Fitting a nanobody to a DUF6841 domain-containing protein

A surface that mixes oily patches with charges of both signs poses an awkward problem: a binder has to cover the oily parts without stranding a charge away from water. This site on a DUF6841 domain-containing protein is such a surface, with nonpolar side chains on its strands and glutamates and arginines along a helical stretch. All the structures and binding effects here are computed, not measured.

The target sequence: MDPSTESFDADDVQTFLTTYGVALSTGDLDTIGESYAFPALVVGSTGSVLLADPEDVRESTTETARGFRERGLVGVVAHLEDVEEVGDALVWARVRWSYRDEYANEQEAQEVRYLLRRARDTFEVCVAAPVTP

The starting nanobody: EVQLVESGGGLVQAGESLRLSCAASGSLSSSYTVGWYRQPPGKQREGVAAIYWLELELYAESVKGRFAISKANAKNTVYLQMNSLRPEDTAVYYCKVSQSGRDYWGQGTQVTVSS

Predicted complex (target, then binder):
Amino acid sequence: MDPSTESFDADDVQTFLTTYGVALSTGDLDTIGESYAFPALVVGSTGSVLLADPEDVRESTTETARGFRERGLVGVVAHLEDVEEVGDALVWARVRWSYRDEYANEQEAQEVRYLLRRARDTFEVCVAAPVTP
Amino acid sequence: EVQLVESGGGLVQAGESLRLSCAASGSLSSSYTVGWYRQPPGKQREGVAAIYWLELELYAESVKGRFAISKANAKNTVYLQMNSLRPEDTAVYYCKVSQSGRDYWGQGTQVTVSS
Repeated sequence: MDPSTESFDADDVQTFLTTYGVALSTGDLDTIGESYAFPALVVGSTGSVLLADPEDVRESTTETARGFRERGLVGVVAHLEDVEEVGDALVWARVRWSYRDEYANEQEAQEVRYLLRRARDTFEVCVAAPVTP
Repeated sequence: EVQLVESGGGLVQAGESLRLSCAASGSLSSSYTVGWYRQPPGKQREGVAAIYWLELELYAESVKGRFAISKANAKNTVYLQMNSLRPEDTAVYYCKVSQSGRDYWGQGTQVTVSS
């Protein structure tokens, strides 16, 4: 059994993701902006988007929060599916986000792969790569 | 500012497919969100599909599995592929772009699905 699959990194990554999910669901834009290492990169199926500063993330977060409100989605829950350490400072994480209504029923889900960098007692997103079905 | 032009609406029979296009122009940010809304006869406008942050696609329950939203970044164009159309899909369809706290709407394109 590989000890790295049961490491403190998995628990620490889950804590970071949980904090991020709460911030997204409550509209805590400052926490969302502080969760990224700038410049950061979103690598999607149709191209890449450079995030140069926290404002870029805050604008997109605001519009996403409006979309959640329009659909009655109030819960944003991360399920950490895999963690892979890359040297001392970097972690690949595969995350399934569960978007839930007021009754805690999952209405939507999304898989995202992140490259995270350790930052003091937490992480920051360097790369986000959504996985489109 | 941002200008939006929808196209691709028309009259089709139930079970057929239709693809809507929305050409966006003007001052688009790198992180704008896009969506399709529709207003059925005598009803309020409702959300159909949207693409948000990290390519998150959200769909109205009534269209899941039948409609697909996409965008072509090189052309600043948003598409809505509508398959297995039903008479209740009859509506004026609007595209919307949201950025910097502002919403921009097209003038709409009519979709009519006959039984």

Residues are numbered sequentially along each chain, without an antibody numbering scheme. Every replacement is made in the nanobody and judged against the best design so far, initially this one.

What do T33V and E55R together do to predicted affinity? In CDR1, T33 rests against target E63. In CDR2, E55 lies on target G44 and P130 and hydrogen-bonds to S45 and T132. They lower it sharply, and no reliable pose emerges. Valine lacks threonine's hydroxyl, and arginine cannot accept hydrogen bonds as glutamate does, so either could be responsible.

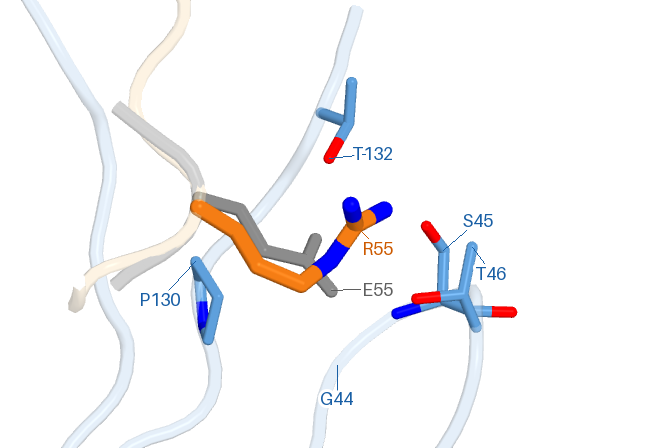
E55R laid onto the earlier pose near target G44, S45, P130 and T132, with the old side chain gray, the new one orange and target residues blue. Throughout, dashed lines are the polar contacts of just the one model drawn; some don't hold up in repeat predictions, and the text doesn't count them.

Would the modelled complex be more or less stable with L56M, which changes a CDR2 leucine nestled against target F68, Y99 and Q110? Less stable, with an uncertain pose. Methionine is also nonpolar, but its flexible, unbranched chain may fit this aromatic patch less snugly.

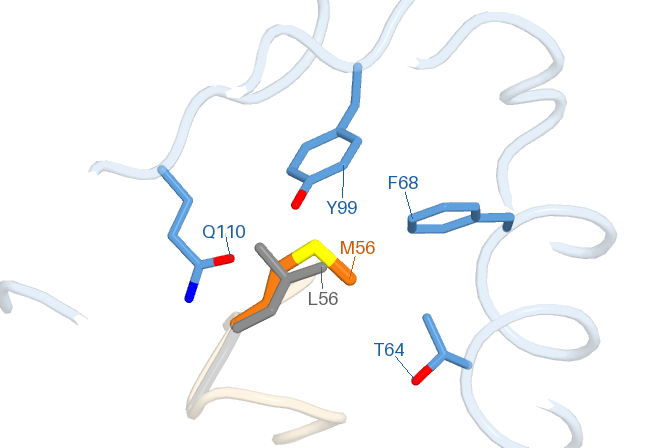
L56M beside target F68, Y99 and Q110.

Is D103F expected to keep, gain or lose binding? This CDR3 aspartate forms a salt bridge with target R66, though it also sits near the like-charged E63. It is likely to lose a great deal, and the nanobody cannot be placed with confidence. Removing the charge and pushing a large oily ring among charged side chains could both contribute.

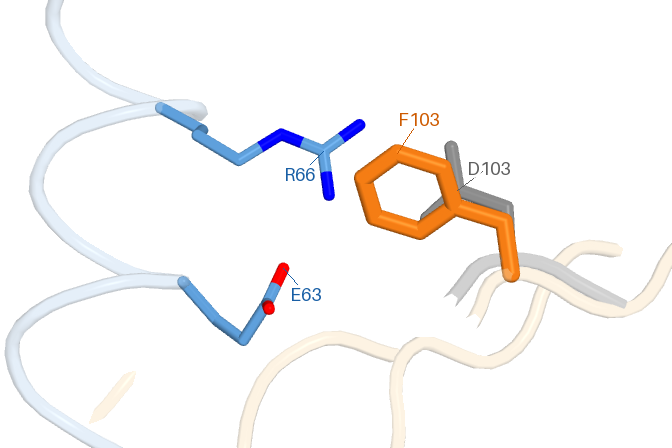
D103F laid onto the earlier pose by target E63 and R66.

What does E55I do to the predicted interaction, taking away the glutamate that bonds to target S45 and T132? It loosens it, leaving the pose in doubt. Isoleucine could in principle lie against target P130, but its side chain makes no hydrogen bonds, which suggests that this position needs more than packing.

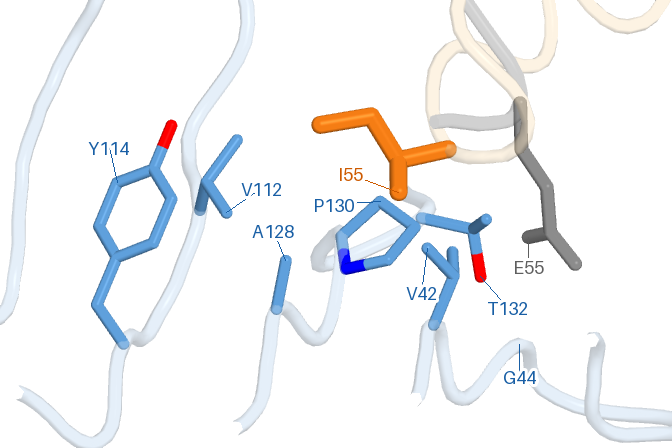
E55I with target G44, P130 and T132.

Is L56Y with G101R a predicted upgrade? L56 meets target F68, Y99 and Q110, while G101 in CDR3 only grazes target E63. No, it is a large downgrade, with no dependable pose. Tyrosine may crowd the leucine's space, or the loop may need glycine's flexibility; the pair cannot tell us which.

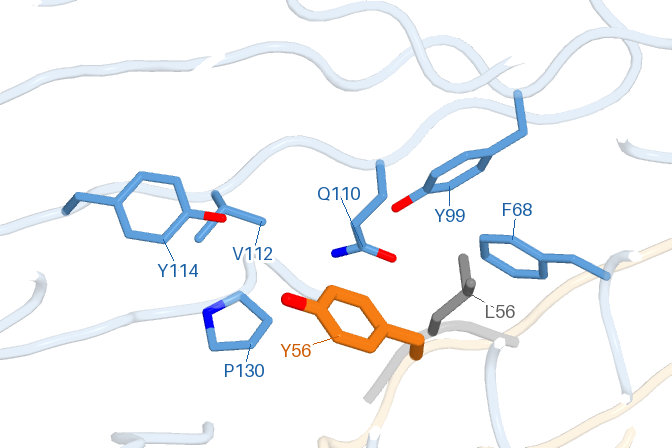
L56Y among target F68, Y99, Q110 and V112.

What does L54D do to predicted affinity? This CDR2 leucine sits against target V42, V112 and P130, and its backbone hydrogen-bonds to Q110. It lowers it steeply, and the model finds no convincing arrangement. Aspartate would probably have to shed water in a nonpolar hollow that offers its charge no partner.

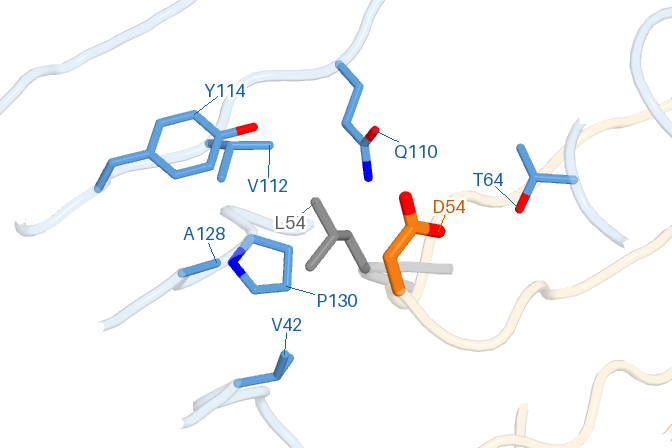
L54D laid onto the earlier pose near target V42, Q110, V112 and P130.

Would E55R and L58F make the modelled complex more or less stable? E55 holds target S45 and T132, and L58, also in CDR2, lies against target F68, R71, L73 and E108. Much less stable, with no trustworthy pose. Both designs containing arginine at 55 fare badly, though each has a second replacement, here a ring that may be too bulky.

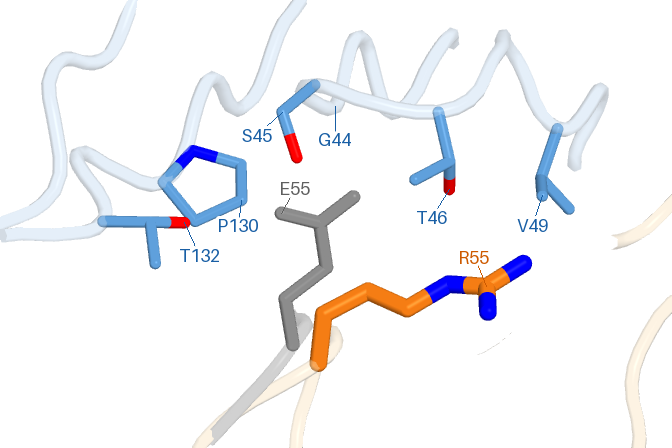
E55R laid onto the earlier pose beside target G44, S45, P130 and T132.

Should we expect S98K to keep, gain or lose binding, given that this CDR3 serine only brushes target E63 and R66? It is likely to gain, and it becomes the best design so far. The lysine lies along E63 and forms a salt bridge with it, while the backbone of nanobody G101 picks up a hydrogen bond to target E59. These gains seem to outweigh the loss of the bridge from nanobody D103 to target R66, so that bridge is not indispensable.

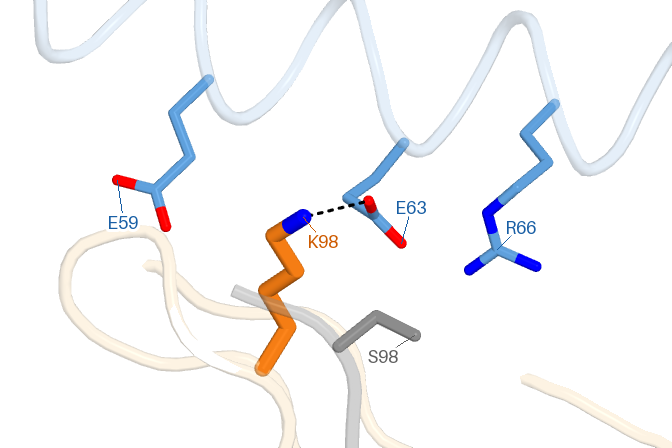
S98K with target E59, E63 and R66.

With K98 carried forward, what do S29W and E57Y do to the predicted interaction? S29 in CDR1 makes only glancing contact with target V49, as does E57 in CDR2 with target E108. They loosen it. The tryptophan finds no lasting partner, the tyrosine still just skims E108, and nanobody L54 loses touch with target V112. The rings apparently add little and may unsettle the neighboring fit.

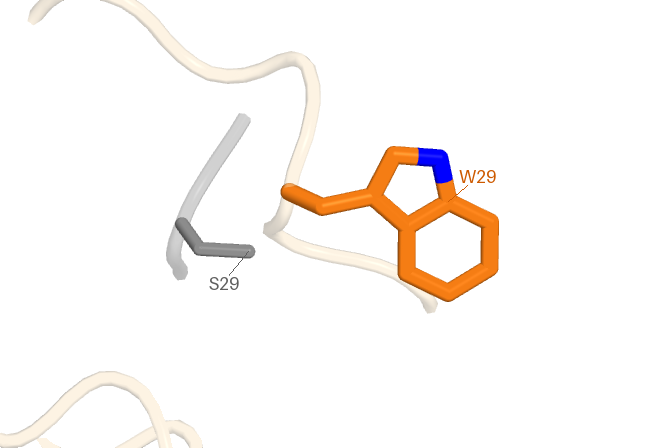
S29W, with no target residue near enough to be drawn.

Is L54G with G101L an upgrade in predicted binding? L54 covers target V42, V112 and P130, and the G101 backbone now bonds to target E59. No, it is a severe downgrade, and the pose is unresolved. Glycine would leave the nonpolar hollow empty, while leucine could restrict the CDR3 backbone. Their shares cannot be separated.

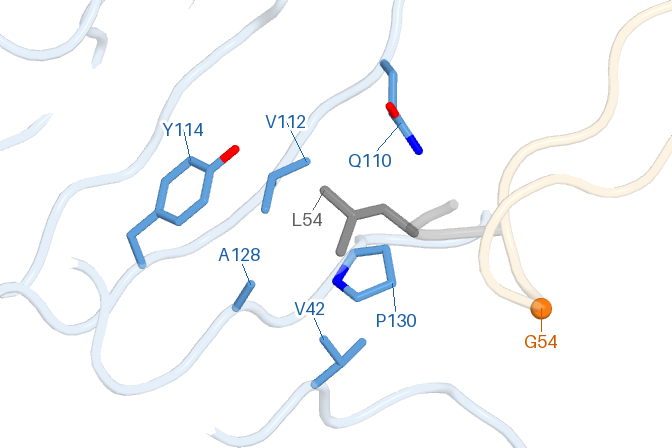
L54G laid onto the earlier pose by target V42, V112 and P130.

What happens to predicted affinity with L56Y and G101V, changing the leucine on target F68, Y99 and Q110 and the glycine bonded to target E59? It falls a long way, without a credible pose. Crowding at 56 and a stiffer CDR3 are again both plausible, since neither tyrosine at 56 nor a replacement at 101 has been tested alone.

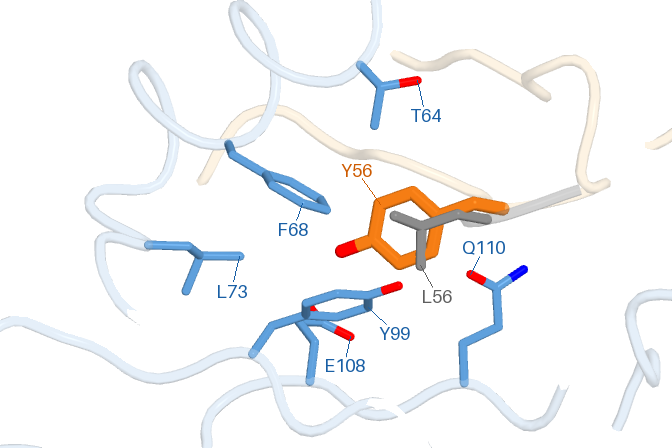
L56Y next to target F68, L73, Y99 and Q110.

Would the modelled complex be more or less stable with L58F and Y59N? L58 now touches target G67, F68, R71 and E108, and the backbone of its neighbor Y59 hydrogen-bonds to target R71. Far less stable, with no settled pose. Asparagine could keep a backbone bond, so the cause may be extra bulk at 58 or lost support from the tyrosine ring within the nanobody.

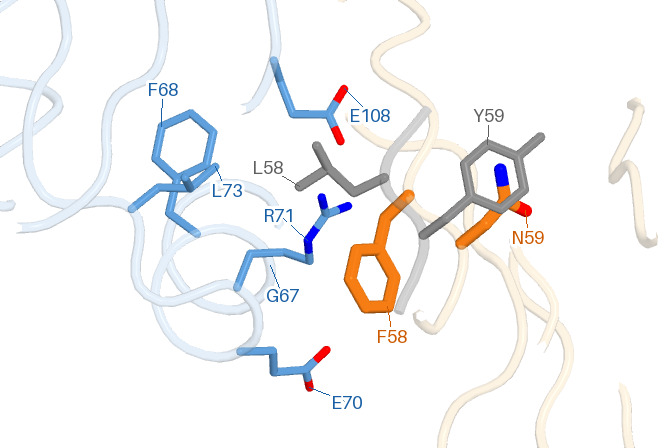
L58F and Y59N near target G67, F68, R71 and E108.

Are W53F and S100G expected to keep, gain or lose binding? W53 in CDR2 sits against target Y36, V42, L51 and S60, and the S100 backbone in CDR3 bonds to target E59. They are likely to gain, giving a new best design so far. Phenylalanine keeps all four partners, glycine makes no steady contact, and nanobody Y32 comes to rest on target V49, L51 and D56. A smaller ring or a freer loop may let the nanobody settle differently, but neither earns the credit alone.

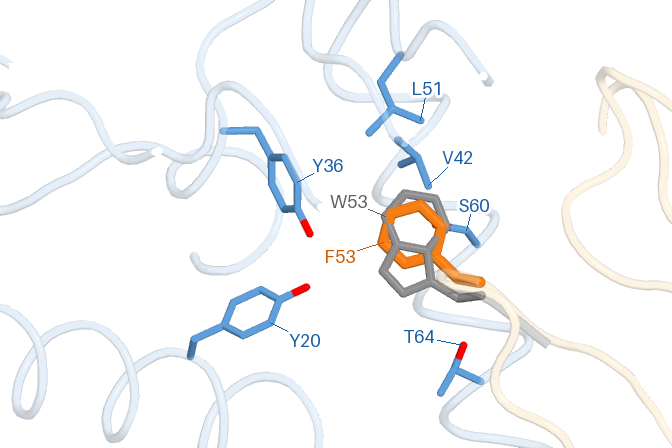
W53F among target Y36, V42, L51 and S60.

Building on that design, what do S31A and K98A do to the predicted interaction? S31 in CDR1 has no steady partner at this stage, while K98 bridges to target E63 but lies near the positive R66. They tighten it, and both are carried forward. A31 stays out of contact, and A98 still touches E63. Nanobody D103 regains its bridge to target R66, and framework Y37 packs against and hydrogen-bonds to target E70, although nanobody Y32 leaves target V49 and L51. Relief of repulsion near R66 is plausible, but S31A could also contribute.

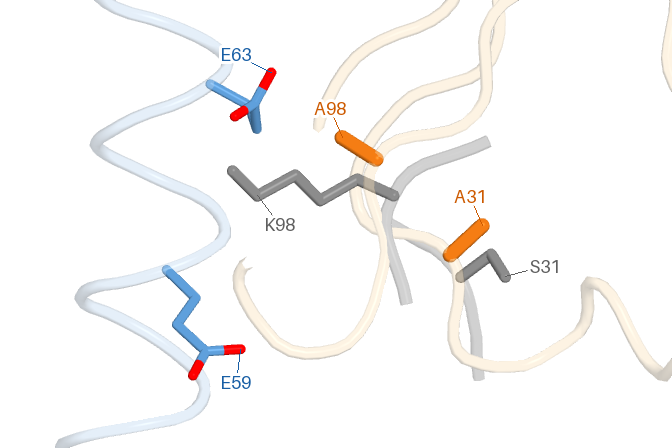
K98A and S31A with target E59 and E63.

Is T33S, which trims a methyl group from the threonine resting on target E63, a predicted upgrade? Yes, and it becomes the best design so far. Serine keeps the contact and adds a hydrogen bond to E63, and nanobody Y32 now leans on that glutamate too. Without the methyl, the hydroxyl is probably freer to face the carboxylate.

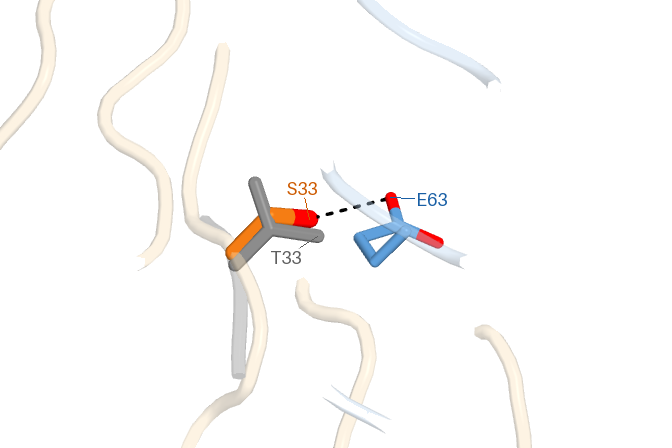
T33S beside target E63.

What does A98K do to predicted affinity, returning lysine in place of the alanine that touches target E63? It lowers it, so alanine stays. This time lysine packs against E63 without a salt bridge and again lies near target R66. Nanobody D103 loses its bridge to R66, and nanobody Y37 its packing on target E70. Lysine beat serine earlier, so its value seems to depend on context: with S33 bonded to E63, it may bring the costs without the reward.

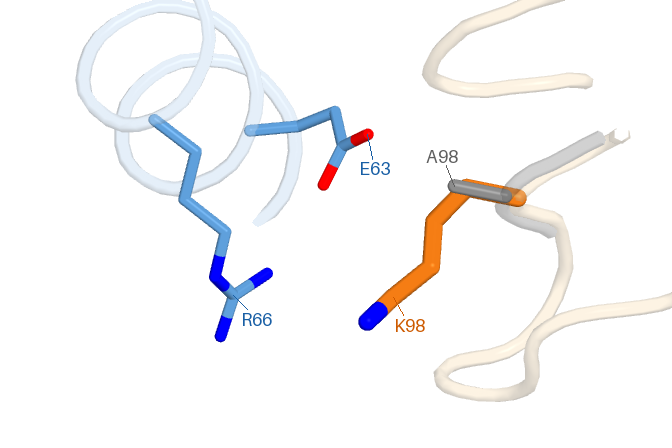
A98K with target E63 and R66.

The best design overall is the one reached with T33S. It differs from the start by S31A, T33S, W53F, S98A and S100G, is predicted to bind far better, and has a confidently modelled interface.

Its sequence: EVQLVESGGGLVQAGESLRLSCAASGSLSSAYSVGWYRQPPGKQREGVAAIYFLELELYAESVKGRFAISKANAKNTVYLQMNSLRPEDTAVYYCKVAQGGRDYWGQGTQVTVSS

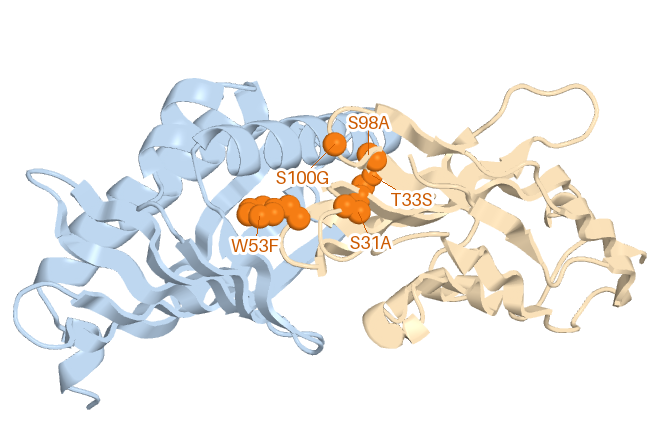
The final complex, with the target pale blue, the nanobody pale orange and the side chains that differ from the start as orange spheres.

The predictions favor a binder whose CDR2 carries the nonpolar contact: an aromatic ring at 53 against target Y36, V42 and L51, leucine at 54 on target V42 and V112, and leucines at 56 and 58 around target F68. Between them, glutamate at 55 supplies a hydrogen bond to target S45. They disfavor aspartate at 54, isoleucine at 55 and even methionine at 56. Larger rings at 29 and 56 through 58, and replacements of G101, also fare poorly, though only tested in pairs.

Along the charged helix, the predictions favor small side chains near target E63, with serine at 33 to hydrogen-bond and alanine at 98 to pack. Nanobody K96 pairs with target E63, D103 with target R66 and Y37 with target E70, while nanobody K64 bridges to target E108 on a nearby strand. Avoid phenylalanine at 103, and weigh any added positive charge near target E63 against its closeness to R66.